Q: The target is a cytochrome c domain-containing protein from Myxococcia, possibly a single domain of a longer protein: MLLLPTMSNLAKADPEPKRPPPEAYALHCSGCHRLDGRGIPGIAPDLREIGVLLDVDGGRDYLGRVPGVAQAPVGDADLAALLNWVLTEIAHAPPDPAYTAREIAKLRAHPLRDPLAARRALLDPKP
The binder is a 94-residue minibinder, and it starts as: MSEEERERVIRYLDRLAREVMERQLGKMLRNMEYHLDRGVSAEDLIRAIGELLVEVGEHFFPEDEEAKRKALREFLRRLARESREVIRRWRRRQ
What part of the target is in play, and how far can the answers be trusted?

A: The site runs along helical residues E23, A26, L27, H28, C29, S30, G31 and C32, then onto loop residues R19, R34, L35, R38, I40, G42 and I43. C29 and C32 belong to the CxxCH motif that typically holds heme in cytochromes c. Chemically the patch is mixed: an acid at E23, greasy spots at A26, L27, L35, I40 and I43, little bulk at S30 and G31, and three arginines. Every structure and outcome discussed here is computed, and only experiments could confirm any of it. The starting binder also lacks a trustworthy predicted pose, so its contacts can't be read at first.

Q: Start with helix 2 of the binder. L52 is a greasy residue whose contacts are unknown in the starting pose. Would L to V at position 52 strengthen how the binder grips the target?

A: No, predicted binding stays roughly where it was, and the running best is still the starting design. V52 has no readable contacts either. Valine is a slightly smaller greasy side chain, so the change in chemistry is mild, which may be why little happens.

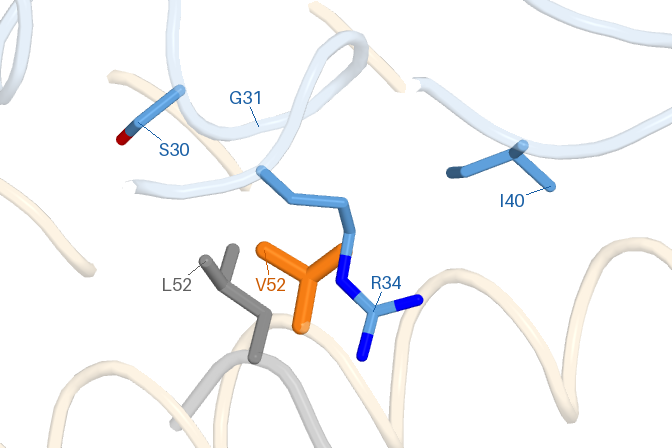
Close-up of L to V at position 52, with the old side chain gray, the new one orange, and target residues S30, G31, R34 and I40 blue. Dashes in these pictures mark polar contacts in a single prediction; some don't hold up in repeat predictions, and the text doesn't count them.

Q: Now helix 1, where E19 carries a negative charge. Its partners can't be read from the starting pose. Is binding better after E to F at position 19, or not?

A: Not. It's predicted to be worse, so E19 stays. The variant gives no reliable contacts for F19. One plausible reason is the lost negative charge, since this target site is rich in arginines.

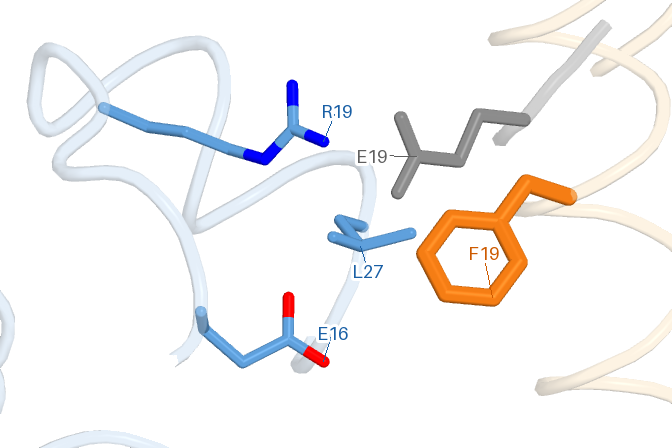
Close-up of E to F at position 19, with target residues E16, R19 and L27.

Q: L16 is also on helix 1, a greasy residue with no contacts that can be trusted yet. If you tried L to K at position 16 in the binder, what outcome for binding would you anticipate?

A: A decline, by prediction, and L16 is kept. K16 has no dependable contacts to examine. The substitution replaces a greasy side chain with a charged one, which probably costs the binder if this position faces a greasy part of the target.

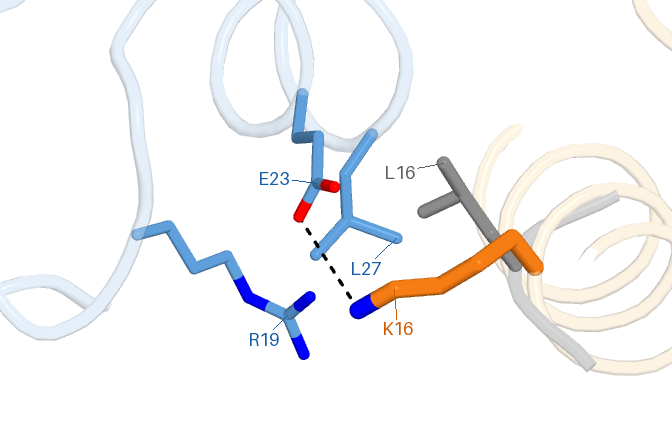
Close-up of L to K at position 16, with target residues R19, E23 and L27.

Q: The next variant has two substitutions: E to Q at position 19 in helix 1 and E to W at position 55 in helix 2. Neither glutamate has a readable partner beforehand. Would you expect the pair to loosen this binder's hold on the target?

A: Yes, the predicted hold loosens, and neither substitution is carried forward. The new pose is no clearer for Q19 or W55. Both changes remove a negative charge, which likely matters beside arginines, but the pair doesn't show which one does the damage.

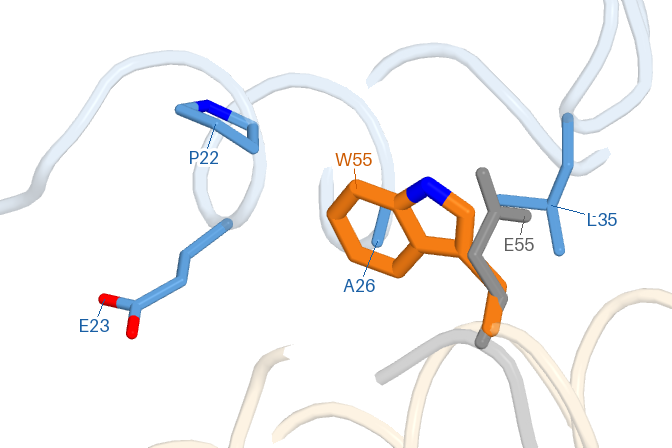
Close-up of E to W at position 55, with the old binder laid onto the new pose and target residues P22, E23, A26 and L35.

Q: R8 sits near the start of helix 1, again without contacts that can be relied on. Before I put R to T at position 8 on the order sheet, tell me: does it hurt binding to the target?

A: No, it's predicted to be essentially neutral, and the running best doesn't change. T8 shows no dependable contacts. Losing a positive charge without consequence suggests that this position contributes little to the interface.

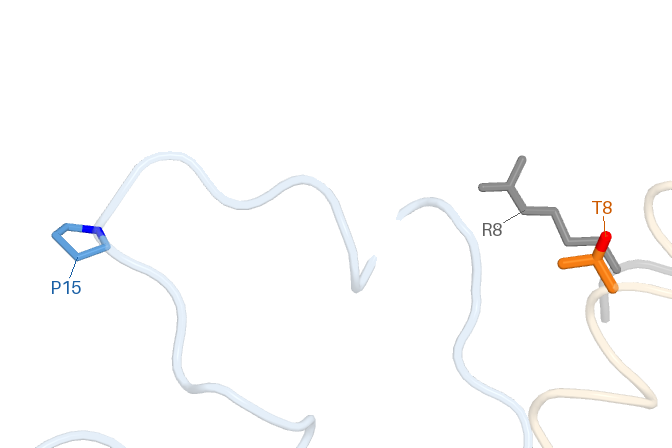
Close-up of R to T at position 8, with target residue P15.

Q: Back to helix 2, with E to D at position 55 and F to Q at position 60 together. The contacts of both old residues are still unknown. Would this pair strengthen how the binder grips the target?

A: No, it weakens the predicted grip, so E55 and F60 remain. The new pose can't be trusted in detail. Aspartate keeps the charge but is shorter, while glutamine gives up an aromatic ring. Either could be responsible, and this variant can't separate them.

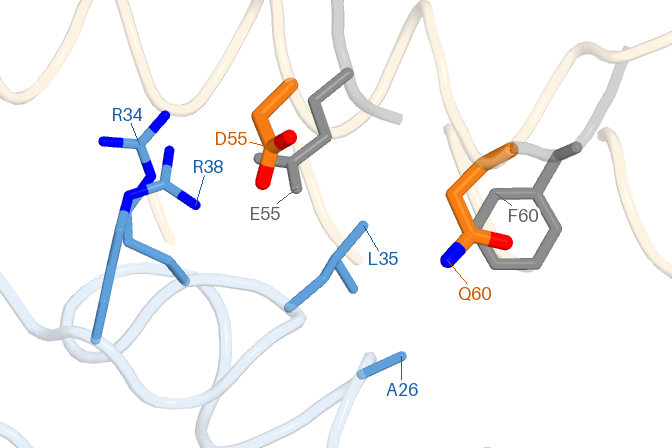
Close-up of E to D at position 55 and F to Q at position 60, with target residues A26, R34, L35 and R38.

Q: Another pair on helix 1: E to I at position 19 and H to R at position 35. Nothing reliable is known about what E19 or H35 touches. Is binding better after these substitutions, or not?

A: Not. The prediction is worse, and both old residues stay. I19 and R35 have no readable contacts. The loss of charge at position 19 may again be a factor, as E to F there also lowers predicted binding, but the effect of H to R remains unresolved.

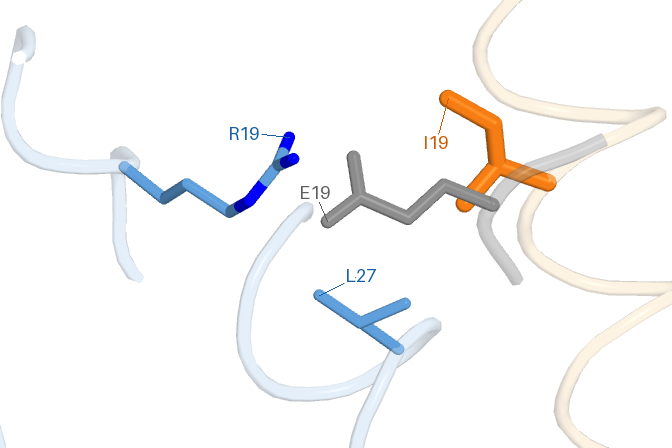
Close-up of E to I at position 19, with target residues R19 and L27.

Q: Take position 55 alone this time, still with no trusted contacts for the glutamate. If you tried E to Y at position 55 in the binder, what outcome for binding would you anticipate?

A: A decline is predicted, and E55 is retained. Y55 offers no reliable contacts. As a lone substitution, this one is informative: a large aromatic side chain doesn't make up for the glutamate, probably because the negative charge is gone.

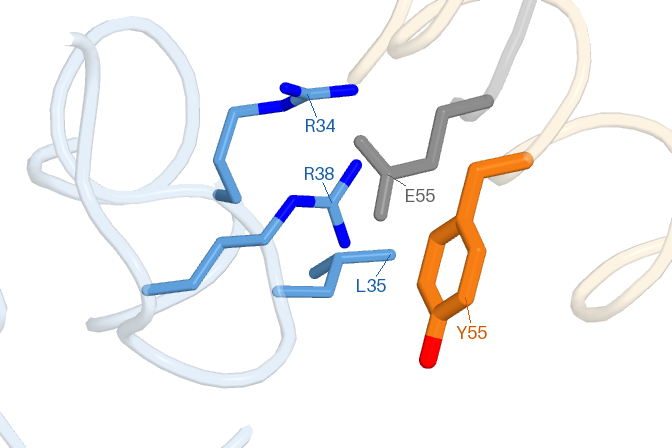
Close-up of E to Y at position 55, with target residues R34, L35 and R38.

Q: Now two tyrosines on helix 1, Y to R at position 12 and Y to F at position 34. The starting pose doesn't reveal what either tyrosine does. Would you expect the pair to loosen this binder's hold on the target?

A: No, it's predicted to tighten it. The variant becomes the running best, so R12 and F34 are carried forward. Contacts can now be read: the binder's R12 forms a salt bridge with the target's E23, while F34 has no lasting contact with the target. Opposite charges meeting at E23 are a likely contributor, though the two substitutions are never separated.

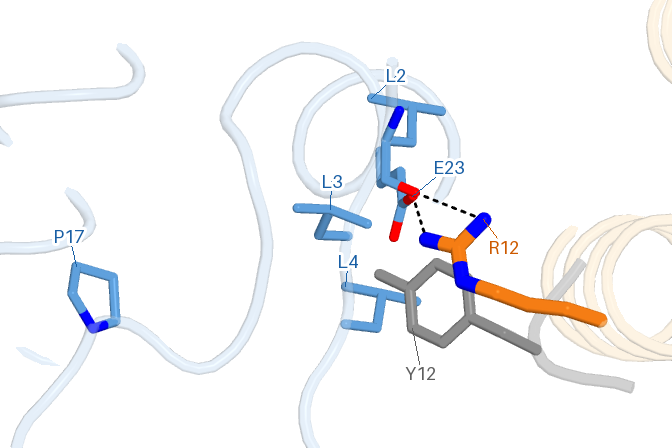
Close-up of Y to R at position 12, with target residues L2, L3, L4, P17 and E23.

Q: In that running best, R12 pairs with the target's E23. Q24's side chain hydrogen-bonds to the backbone of the target's L27 and G31 and also rests against G31. Before I put R to V at position 12 and Q to N at position 24 on the order sheet, tell me: do they hurt binding to the target?

A: Yes, predicted binding suffers, and R12 and Q24 stay. The pose is no longer reliable enough to show contacts for V12 or N24. Valine can't form the salt bridge, and asparagine is shorter than glutamine, so either substitution could plausibly contribute.

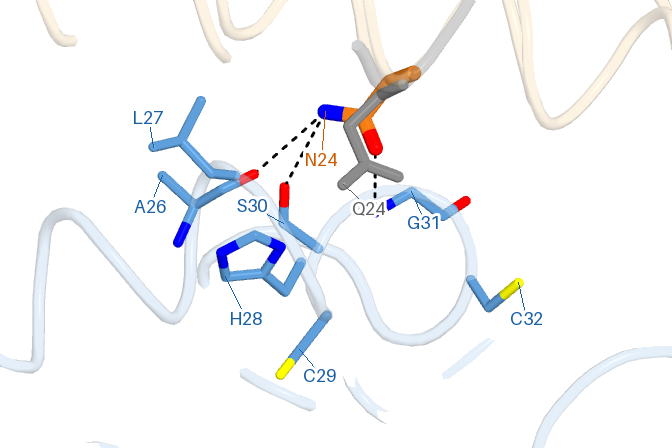
Close-up of Q to N at position 24, with target residues A26, L27, H28, C29, S30, G31 and C32.

Q: Next, R to F at position 12 comes with E to D at position 55. R12 still bridges to the target's E23, and E55 is now seen forming salt bridges with the target's R34 and R38 while lying against L35. Would this pair strengthen how the binder grips the target?

A: No, it weakens the predicted grip by a large margin, and neither substitution is kept. Contacts for F12 and D55 can't be read with confidence. Phenylalanine has no charge to offer E23, and aspartate has less reach than glutamate. Both are reasonable suspects, with the blame undivided.

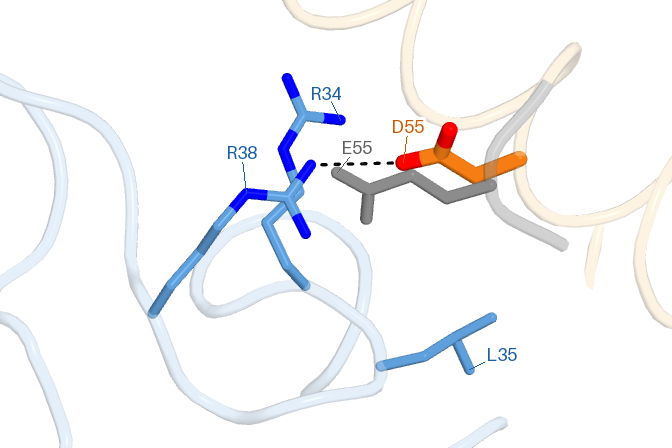
Close-up of E to D at position 55, with target residues R34, L35 and R38.

Q: Return to position 52, where the leucine now has a visible contact, against the target's G31. Is binding better after L to W at position 52, or not?

A: Better, and by a large margin in the prediction. W52 joins R12 and F34 in the new running best. It hydrogen-bonds to both the backbone and the side chain of the target's S30, and it touches S30, G31 and R34. The binder's Q24 also gains contact with L27 and H28, plus a hydrogen bond to the backbone of H28. Tryptophan's size and its ability to hydrogen-bond probably explain much of this, as valine offers neither advantage over leucine.

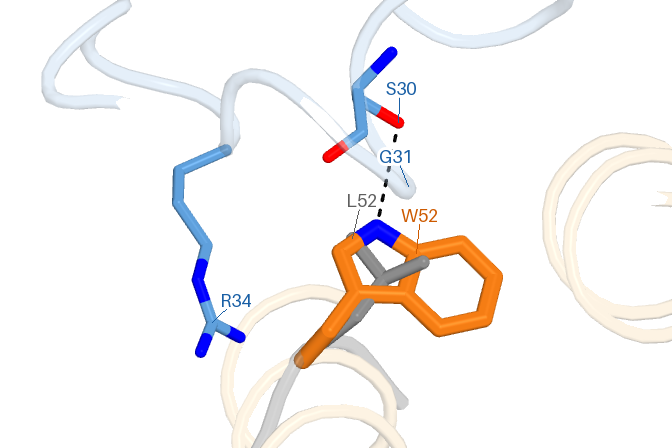
Close-up of L to W at position 52, with target residues S30, G31 and R34.

Q: With W52 in place, consider V to T at position 20 in helix 1 and A to P at position 48 in helix 2. V20 lies against the target's A26 and L27. A48 touches I40, and its backbone hydrogen-bonds to R34. If you tried both in the binder, what outcome for binding would you anticipate?

A: A decline in predicted binding, so V20 and A48 stay. T20 still touches A26 and L27, and P48 still touches I40, but the backbone hydrogen bond to R34 is gone. F60 gains contact with A26, evidently without rescuing the variant. The lost hydrogen bond is a likely factor, but threonine's added polarity could matter too.

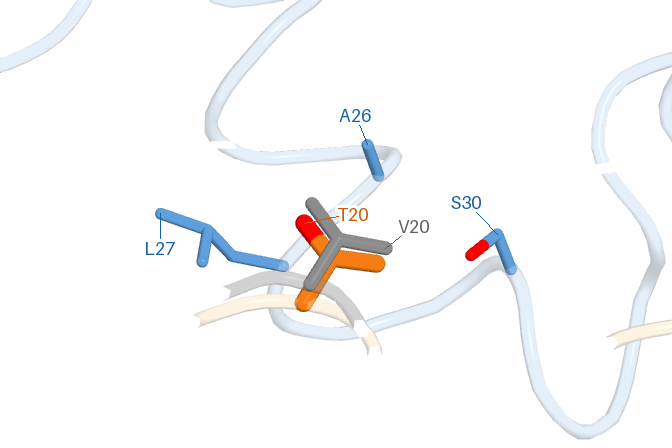
Close-up of V to T at position 20, with target residues A26, L27 and S30.

Q: A different pair on helix 2: A to T at position 48 and E to A at position 55. A48 has the same contacts with R34 and I40, and E55 now forms a salt bridge with the target's R38 and rests on L35. Would you expect the pair to loosen this binder's hold on the target?

A: Yes, the predicted hold loosens greatly, and the running best stands. T48 keeps I40 but loses the backbone hydrogen bond to R34. A55 has only a trace of contact with L35 and no salt bridge. Elsewhere, the binder's own R38 loses its hydrogen bond to the backbone of the target's G42. The missing charge at position 55 is a likely part of the loss, though the pair leaves the shares unclear.

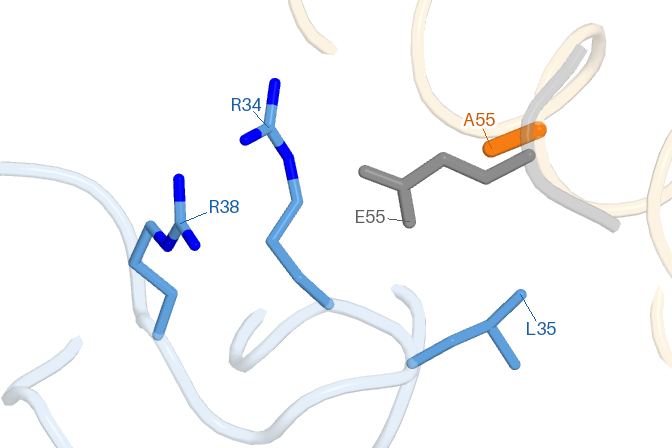
Close-up of E to A at position 55, with target residues R34, L35 and R38.

Q: Position 20 on its own, then. V20 still sits against the target's A26 and L27. Before I put V to S at position 20 on the order sheet, tell me: does it hurt binding to the target?

A: Yes, predicted binding suffers badly, and V20 is kept. The pose for S20 is too uncertain to give contacts. Serine is smaller and more polar than valine, so it's probably a poor match for the greasy surface at A26 and L27.

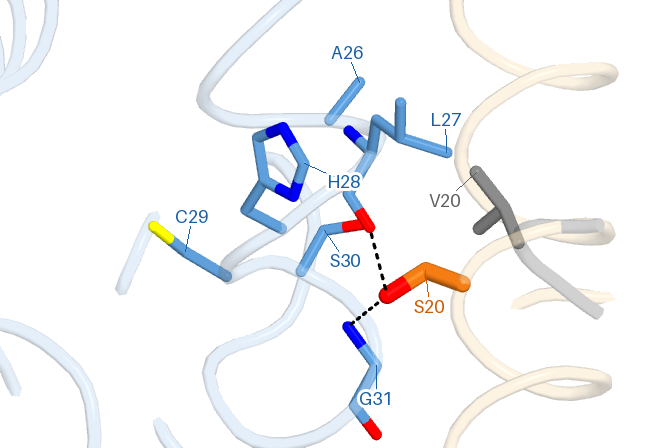
Close-up of V to S at position 20, with target residues A26, L27, H28, C29, S30 and G31.

Q: Now the binder's R38, near the end of helix 1. Its side chain hydrogen-bonds to the backbone of the target's G42. Would R to F at position 38 strengthen how the binder grips the target?

A: No, it weakens the predicted grip severely, and R38 remains. F38 makes no lasting contact with the target, and the whole pose shifts. Phenylalanine's side chain can't form the hydrogen bond that arginine supplies, which is a likely reason for the loss.

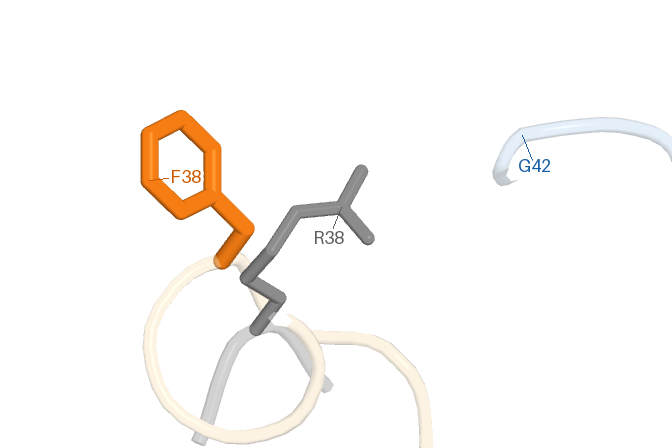
Close-up of R to F at position 38, with target residue G42.

Q: One more acid on helix 2: E51, which forms a salt bridge with the target's R34. Is binding better after E to M at position 51, or not?

A: Not. It's predicted to be worse, so E51 stays. M51 makes only marginal contact with R34. F60 picks up contact with A26, but that doesn't offset the loss. The simplest inference is that uncharged methionine can't replace the salt bridge.

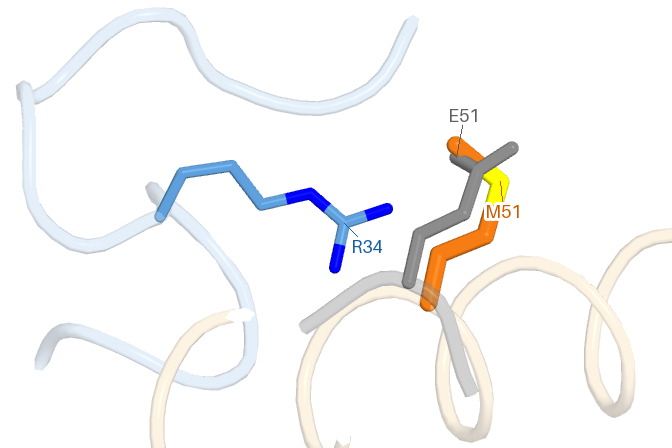
Close-up of E to M at position 51, with target residue R34.

Q: Which design is best overall, and what separates it from the start?

A: The best is the variant with R12, F34 and W52, and its predicted binding is far better than the starting design's. Its predicted interface is also confident, unlike the one at the start. The full sequence is: MSEEERERVIRRLDRLAREVMERQLGKMLRNMEFHLDRGVSAEDLIRAIGEWLVEVGEHFFPEDEEAKRKALREFLRRLARESREVIRRWRRRQ

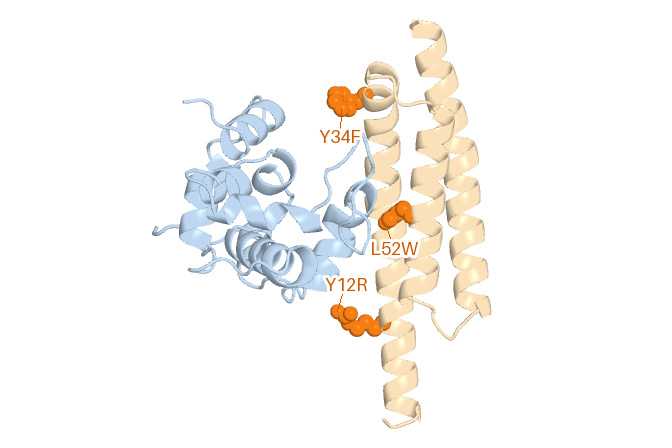
The whole final complex, with the target pale blue, the binder pale orange, and the side chains that differ from the start shown as orange spheres.

Q: So what does this target want from a binder?

A: The predictions favor two helices that match a mixed surface residue by residue. On helix 2, position 52 favors a large aromatic that can also hydrogen-bond: tryptophan engages S30, G31 and R34, while leucine and valine do less.

Around the target's arginines, keep the acids. E51 pairs with R34, E55 with R38, and the binder's E19 with the target's R19. Replacing any of them with an uncharged residue lowers predicted binding, as single substitutions show at all three positions. At position 55, aspartate also appears only in declining variants, but always with a second substitution, so the need for glutamate's length is likely rather than settled.

Along helix 1, keep greasy side chains where the target is greasy. L16 and V20 both meet L27, and lysine at 16 or serine at 20 is predicted to be costly. Arginine suits position 12, opposite E23, and position 38, beside the backbone of G42. The evidence is cleaner at 38, because every change at 12 comes with another. Glutamine at 24 makes several hydrogen bonds to the target's backbone, but its one replacement, asparagine, is also tested only in a pair.

Keep alanine at 48 as well, since both proline and threonine lose its backbone hydrogen bond to R34, though each arrives with a second substitution. Position 8 looks tolerant, and the separate effects of changes at 34, 35 and 60 remain open. Above all, avoid trading a charge that has a partner for greasy bulk, or a greasy contact for polarity.